Minibinder designs against a CGGC domain-containing protein

The target, a CGGC domain-containing protein from unclassified Chloroflexota (possibly a single domain of it): MVKIGIIRCYENSERCAGWNCFPAMANRTGKFEGYDKIEIVGFDTCGGCGHGKADKIVKNAKKLKQHGAEVIHLGNCIVGDCPSRDIYIKELKKRVKLPIIERTHGGPTPEQMAAYRAAEEAKKAKAAAARKARRERAKAGK

The starting binder, 63 residues long: GKYYYASKKTRRKVRRIIKALKQGKPVRVVVRSLEYLKYLFYQLQKHNLFNSDNEIRIVLDID

Backbone model:
Amino acid sequence: MVKIGIIRCYENSERCAGWNCFPAMANRTGKFEGYDKIEIVGFDTCGGCGHGKADKIVKNAKKLKQHGAEVIHLGNCIVGDCPSRDIYIKELKKRVKLPIIERTHGGPTPEQMAAYRAAEEAKKAKAAAARKARRERAKAGK
Amino acid sequence: GKYYYASKKTRRKVRRIIKALKQGKPVRVVVRSLEYLKYLFYQLQKHNLFNSDNEIRIVLDID
């Protein structure tokens, strides 16, 4: 069993309840691939924008360690979109004695993939129908 | 499937978790479905308990 802490973007947390992070943990996909059983020991944010010292995110990560986290995953919202990502990663690795894993989910969930495949099949069906309709109109125009 | 909806049993379990966390008590819960996990997260965020100041451990037993 691996004990995980999650840290995500403070601003994103108002709009995102972990739509992709928690399915990825449940299915052991993305950056959770290879984990056997998972215990989530907590989750928090970077502490907010505008501070350049990374003190808040480090404080939050240390609290997760105190709760028993063996590894910290940084959400895709930090790693992909946060201008302070490099400072956060550097300070976390330096000041928190735990593995710091960049990102959580690695791609679309099975549900998202099914929706993508269905949309692609609908596009193919529409294109095929359009080609057939053009052929039928060409024949009728003779 | 939606984060906002759960069975009566799941809603009761989550209410108990939230009450314990608000009292400052540590909580450990085994979660066996994505529906339960999604609802639990939604409620923790709604109650501002989605932070490291709260001692909650969620064991994922989803196969």

The site on the target combines a strand edge, I38 to I40, with a hydrophobic patch around W19, F22, P23, M25 and F43. Target R8, D44, K63 and H67 lie at its margins. The starting binder pairs its second strand with that edge through I58 and L60, and lays its second helix across the patch through L34, L37, F41 and Q45. The loop between these two elements contributes F50 and S52.

Every structure here is a prediction, and every outcome is inferred from those predictions without any measurement. Each variant is built on and compared with the current lead, the best design up to that point. Replacements always refer to the binder.

Variant 1. K38M replaces a lysine in the second helix that has no steady contact with the target. The variant ranks higher than the start and becomes the current lead. M38 packs against target W19, F22 and P23, and binder F41 picks up target G18, although the backbone of binder S52 loses a hydrogen bond to target H67. A flexible, uncharged side chain probably suits these rings better than one ending in a charge.

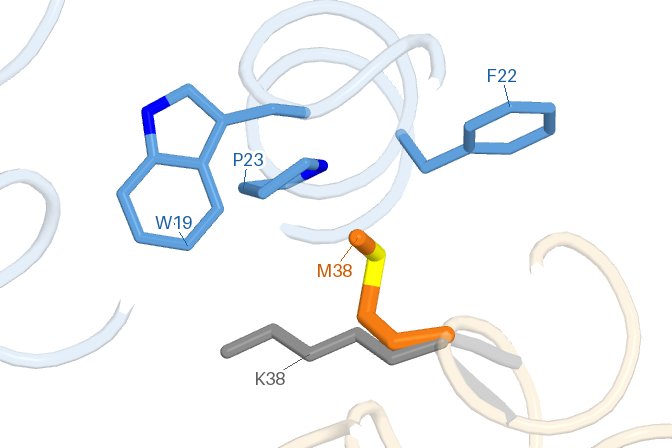
K38M beside target W19, F22 and P23, with the old binder laid onto the new pose; close-ups show the old side chain in gray, the new one in orange and target residues in blue. The close-ups each come from a single predicted structure, whose polar contacts are dashed; some don't hold up in repeat predictions, and the text doesn't count them.

Variant 2. F50W enlarges a loop residue that packs on target F22 and F43. The ranking is essentially unchanged, and the lead keeps F50. Tryptophan touches the same phenylalanines, while binder Q45 gains a hydrogen bond to the backbone of target C16. The larger ring appears to be tolerated without finding more surface to cover.

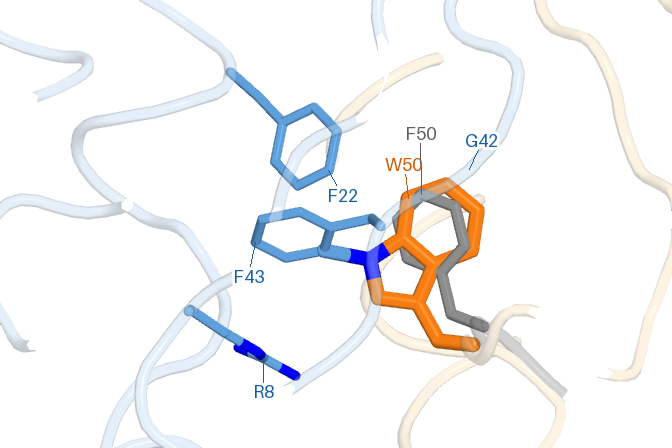
F50W with target R8, F22, G42 and F43.

Variant 3. F41Y/R57Q alters both the helix and the strand. F41 packs on target A17, G18, F22 and F43, while R57 lies against target E39 and V41 and hydrogen-bonds to the backbone of H67. The pair underperforms in silico and is dropped. Y41 keeps both target phenylalanines and hydrogen-bonds to target R8, but leaves A17 and G18. Q57 retains only target E39. Either replacement could be responsible, and the new hydrogen bond is evidently not enough to offset the cost.

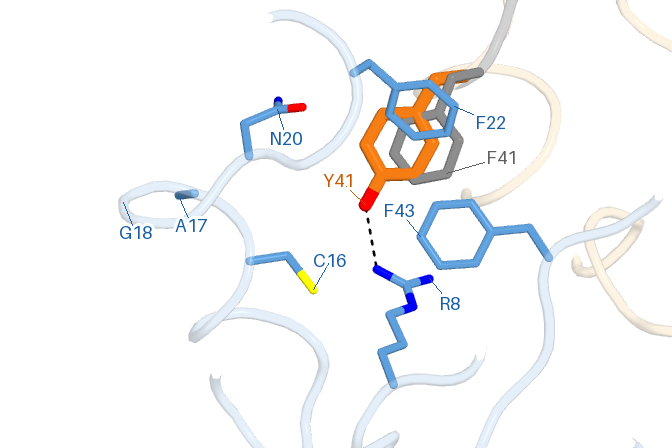
F41Y among target R8, A17, G18, F22, F43 and their neighbors.

Variant 4. F41W/R57P/I58L changes the same positions along with I58, which packs on target I40 and pairs with its backbone. This variant ranks far lower and is discarded. It has no reliably predicted binding position, so new contacts cannot be described. Proline lacks a backbone NH and could distort the strand next to the pairing, and tryptophan could crowd the helix face, but these effects cannot be separated from that of I58L.

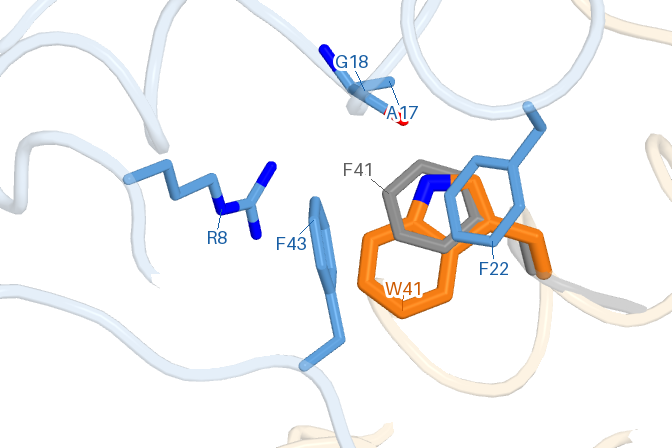
F41W near target R8, A17, G18, F22 and F43, with the variant laid onto the earlier design's pose.

Variant 5. S52G removes a loop side chain from a residue that hydrogen-bonds to target D44 and packs on D44, K63 and L64. The replacement is expected to reduce affinity, so the lead keeps its serine. G52 only grazes target D44, K63 and H67, and binder F41 loses target G18. In this setting, the lost hydrogen bonds and the added flexibility of glycine plausibly go uncompensated.

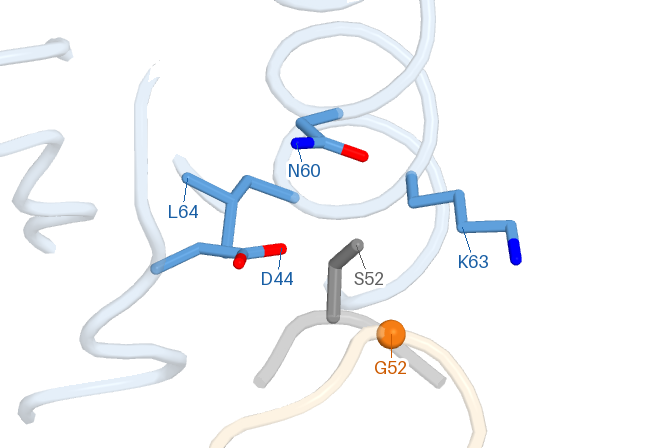
S52G with target D44, N60, K63 and L64.

Variant 6. F50H/S52Y/R57T replaces the phenylalanine on target F22 and F43, the serine bonded to target D44, and the arginine that reaches the backbone of target H67. It ranks lower than the current lead and is set aside. H50 makes only glancing contact with target R8, S13 and F43, Y52 rests on target G42, and T57 keeps only target E39. Binder Q45 also trades its hydrogen bond to target R8 for one to the backbone of A17. Weaker hydrophobic cover from histidine may contribute, but the losses are spread too widely to assign.

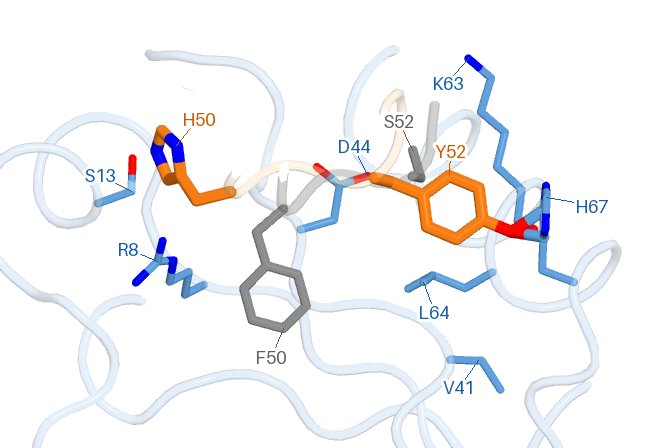
S52Y and F50H with target R8, S13, V41, D44, K63, L64 and H67.

Variant 7. H47N/N51H/D63N changes N51, whose backbone pairs with target F43, and two residues without steady target contacts. The combination outperforms the lead in silico and takes its place. N47 and N63 likewise make no steady contact, and H51 only brushes target F43 and D44. Their neighbors shift, however: binder F41 gains target I40, L44 gains target F43 and F50 gains target R8, while F41 leaves target G18 and F50 leaves target F22. The helix and loop may have settled differently, but the new side chains' own contacts do not explain the gain.

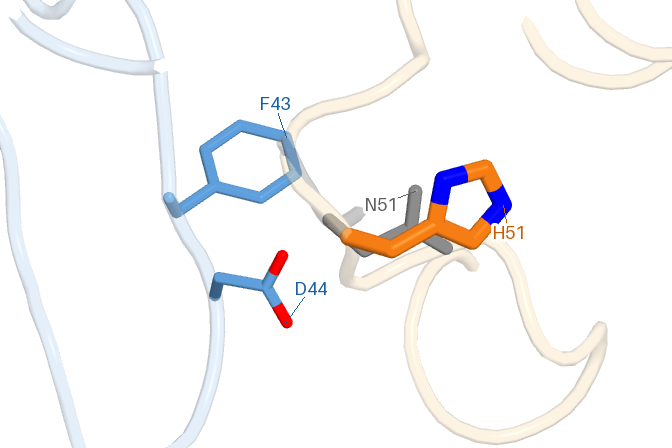
N51H beside target F43 and D44.

Variant 8. K9R exchanges one positive residue for another in the first helix, where the lysine has no steady target contact. The variant ranks level with the lead and is not adopted. R9 also stays clear of the target, as might be expected of a conservative change away from the site. A salt bridge appears between binder R57 and target E39, with no evident benefit.

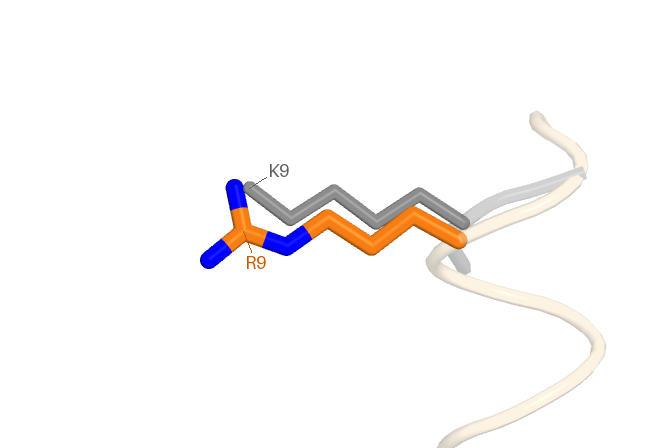
K9R, with no target residue close enough to be drawn.

Variant 9. F50W is tried on the current lead, where F50 packs on target R8, F43, D44 and T45. It ranks lower, and phenylalanine stays. W50 takes up a position on target F22 and F43. Around it, binder M38 loses target F22, L44 loses target F43, and F41 moves from target I40 toward A17 and G18. The larger ring seems to compete with the helix for this patch, undoing much of the packing that arrived with variant 7.

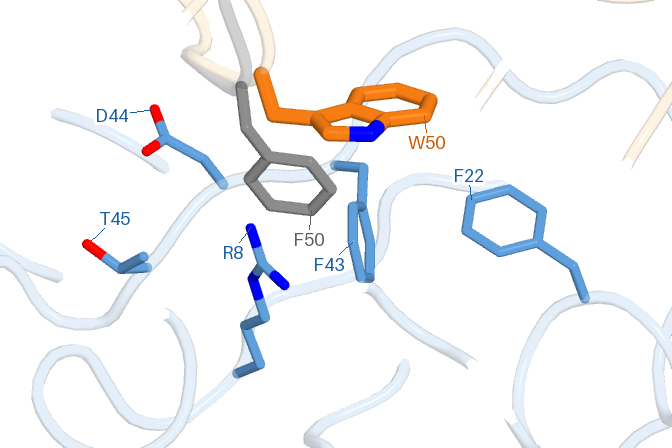
F50W with target R8, F22, F43, D44 and T45.

Variant 10. F41A/S52G shrinks two interface residues. F41 packs on target F22, I40 and F43, while S52 hydrogen-bonds to target F43, D44 and H67 and packs on D44, K63 and L64. Together the replacements are expected to enhance affinity, and both enter the lead. A41 still touches target F22, while G52 has little contact with the target. Binder Y3 gains target W19, and Q45 gains packing and a hydrogen bond at target A17 while losing its bond to S13. Less bulk and a freer loop may let the helix seat more comfortably. S52G alone was unfavorable in variant 5, but the lead has changed since, so the gain cannot be credited to F41A alone.

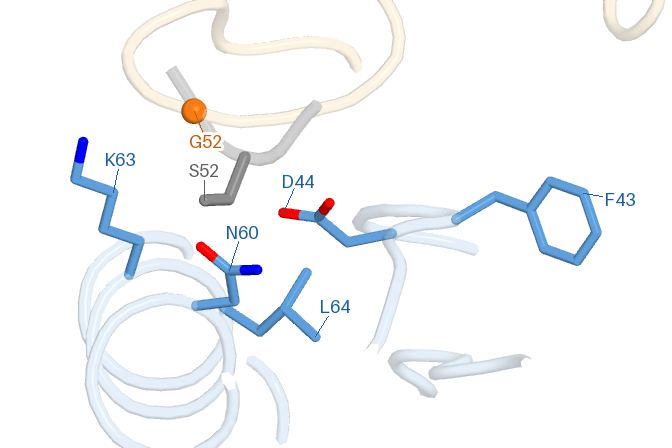
S52G with target F43, D44, N60, K63 and L64.

Variant 11. F50W is applied to the lead carrying A41 and G52, in which F50 packs on target F22, G42 and F43 and pairs with the backbone of F43. The variant ranks higher and becomes the current lead. W50 packs on target F22 and F43, as in variants 2 and 9, and binder Q45 moves its backbone-directed hydrogen bond from target A17 back to S13. The tryptophan's partners therefore do not explain why its three outcomes differ. One plausible reading is that F41A/S52G has made room for it on the surface that F41 once shared.

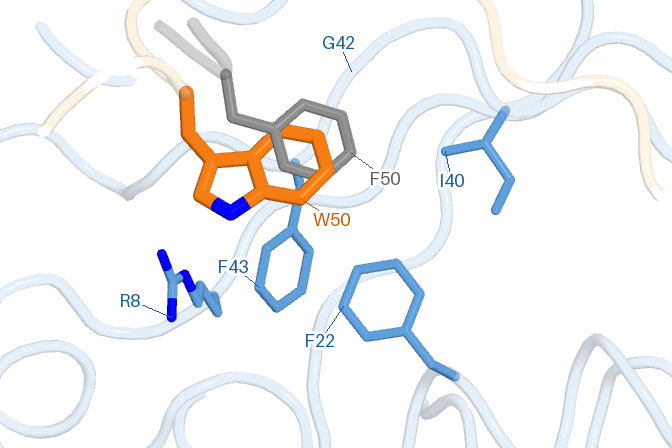
F50W with target R8, F22, I40, G42 and F43.

Variant 12. W50M puts a flexible chain in place of the ring lying on target F22 and F43. Methionine underperforms in silico, and W50 is retained. M50 reaches the same target residues, and binder I62 regains contact with target A26. Since the partners at position 50 are unchanged, the difference may lie in how well a broad, rigid ring fills the space against them.

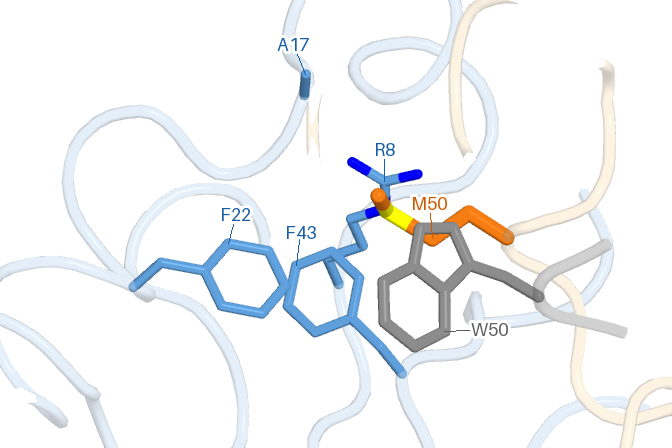
W50M with target R8, A17, F22 and F43.

Variant 13. I62W enlarges a residue near the binder's C-terminus whose backbone hydrogen-bonds to target R28. The result ranks lower and is not kept. W62 packs on target A26 but loses that hydrogen bond, while binder H51 gains packing and a hydrogen bond with target D44. Fitting the bulky ring probably draws the end of the chain out of its earlier position.

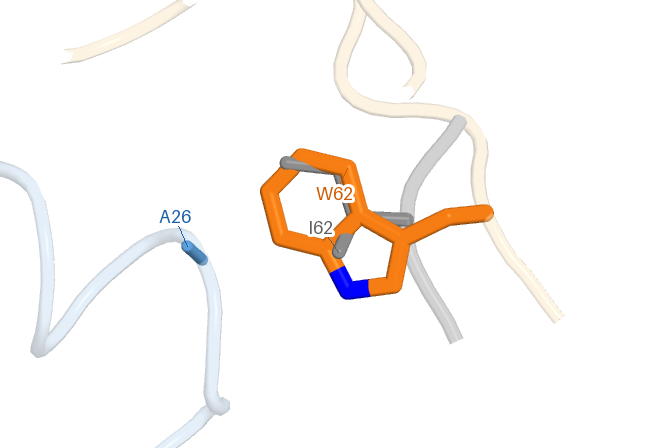
I62W beside target A26.

Variant 14. Y42F removes the hydroxyl from a residue of the second helix that has no steady target contact. Predicted affinity is about the same, and the lead keeps Y42. F42 packs on target W19, but this contact may be too peripheral to matter.

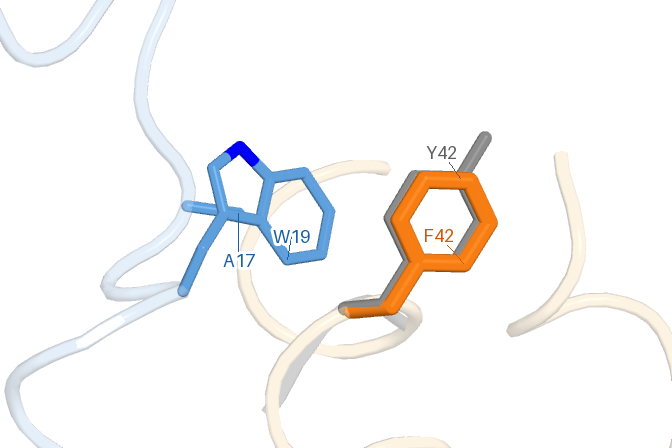
Y42F with target A17 and W19.

Variant 15. R28M/L34R/L60I changes binder R28, which forms a salt bridge with target E39; L34, which packs on target P23; and L60, which packs on target M25, I38 and I40. The variant underperforms in silico, leaving the lead as it was. M28 has no steady contact, and R34 merely skims target N27. I60 preserves the backbone pairing with target I38, but its side chain packs only on M25. Losing the salt bridge or the hydrophobic packing at either position could account for the result.

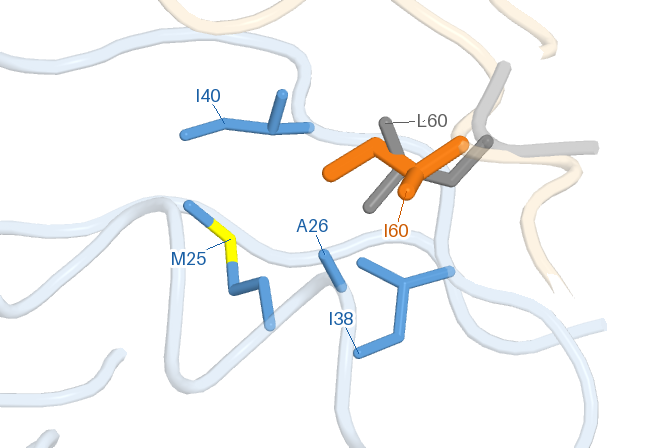
L60I with target M25, A26, I38 and I40.

Variant 16. R57N shortens a strand residue that packs on target E39 and H67, hydrogen-bonds to the backbone of H67 and sits near the like charge of target K3. The ranking shows no clear change, so R57 stays. N57 touches only target E39. Relief from the repulsion may balance the lost contacts, or those contacts may simply be worth little. This suggests that losing arginine was not the main cost in variants 3, 4 and 6, although they used other residues and an earlier lead.

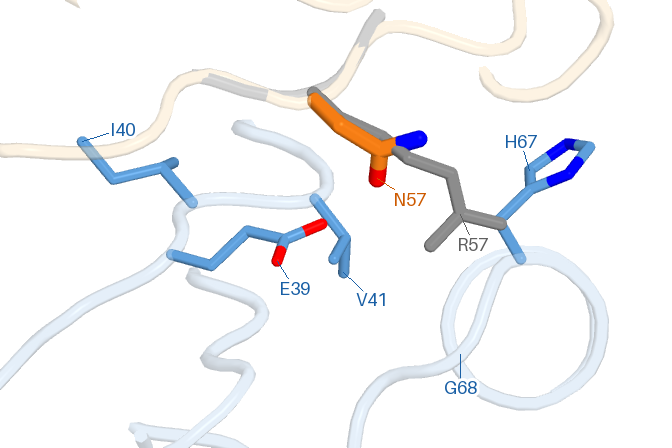
R57N with target E39, I40, V41, H67 and G68.

Variant 17. L37A trims a helix residue that packs on target F22. It is expected to reduce affinity and is not carried forward. A37 has no steady target contact, and binder L60 loses its packing on target I38. A salt bridge from binder D61 to target K37 and contact between binder I62 and target A26 do not make up the difference. The leucine probably fills a hydrophobic space where the binder's helix and strand meet the target.

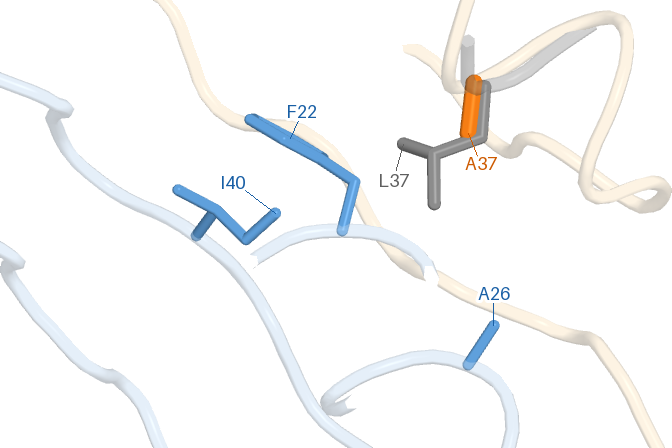
L37A with target F22, A26 and I40.

Variant 18. L37R substitutes a long, charged side chain for the same leucine on target F22. This variant ranks far lower, and L37 remains. The prediction finds no dependable placement on the target. Burying a charge among nonpolar residues is a likely cause, and together with L37A the result points to a need for hydrophobic bulk here.

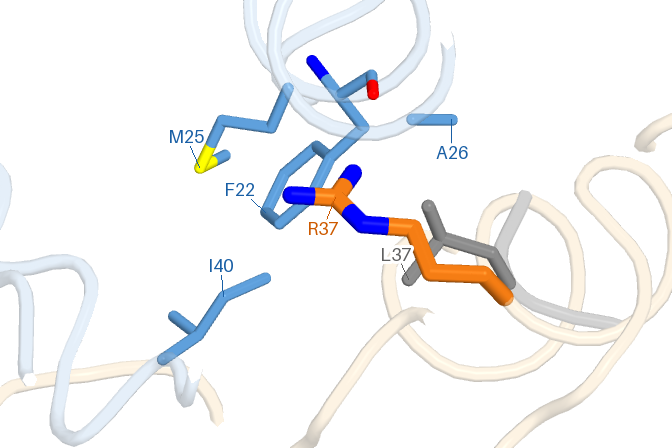
L37R near target F22, M25, A26 and I40, with the variant laid onto the earlier design's pose.

Variant 19. Q45L/L60Q makes a polar position hydrophobic and a hydrophobic position polar. Q45 hydrogen-bonds to target R8 and the backbone of S13 and packs on A17, while L60 packs on target M25, I38 and I40. The pair is expected to reduce affinity greatly and is rejected. L45 keeps target A17 but cannot form the side-chain hydrogen bonds. Q60 keeps the strand pairing and bonds to the backbone of target A26, but loses packing on I38, and binder I62 loses its bond to target R28. Both replacements look mismatched to their surroundings, though their separate costs are unknown.

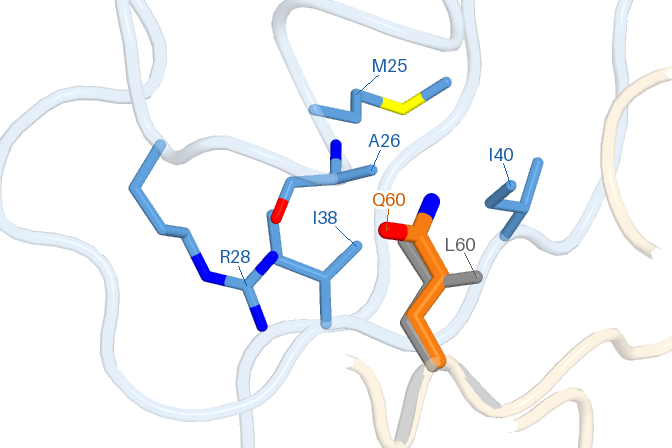
L60Q with target M25, A26, R28, I38 and I40.

The best design overall is variant 11, which carries K38M/F41A/H47N/F50W/N51H/S52G/D63N. It ranks far higher than the start, and its interface is predicted with confidence.

Its sequence: GKYYYASKKTRRKVRRIIKALKQGKPVRVVVRSLEYLMYLAYQLQKNNLWHGDNEIRIVLDIN

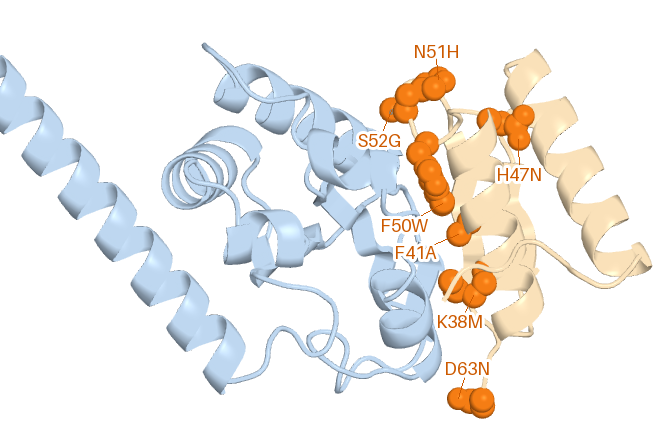
The final complex, with the target in pale blue, the binder in pale orange and the side chains that differ from the start as orange spheres.

Against this target, the predictions favor hydrophobic cover centered on target F22. Binder position 37 does best with leucine, and position 38 gains from methionine reaching across target W19, F22 and P23, with binder L34 alongside on P23. Position 50 favors tryptophan against target F22 and F43, but only in the lead that carries A41 and G52. The sizes of these neighboring side chains are best chosen together.

The favored designs also keep the backbone pairing of binder I58 and L60 with target I40 and I38, with the L60 side chain on target M25, I38 and I40. Around this core, binder Q45 hydrogen-bonds to target R8 and S13, binder R28 pairs with target E39, and the backbone of binder I62 bonds to target R28. Support for positions 28, 34, 45, 58 and 60 is less direct, because each was changed only in combination. Positions 9, 42 and 57 tolerate the single replacements tried.

The predictions argue against a charge or a cavity at binder position 37, tryptophan at 62, and methionine in place of W50. With less certainty, they also disfavor larger rings at 41, proline at 57, and reversing the polarity of 45 and 60.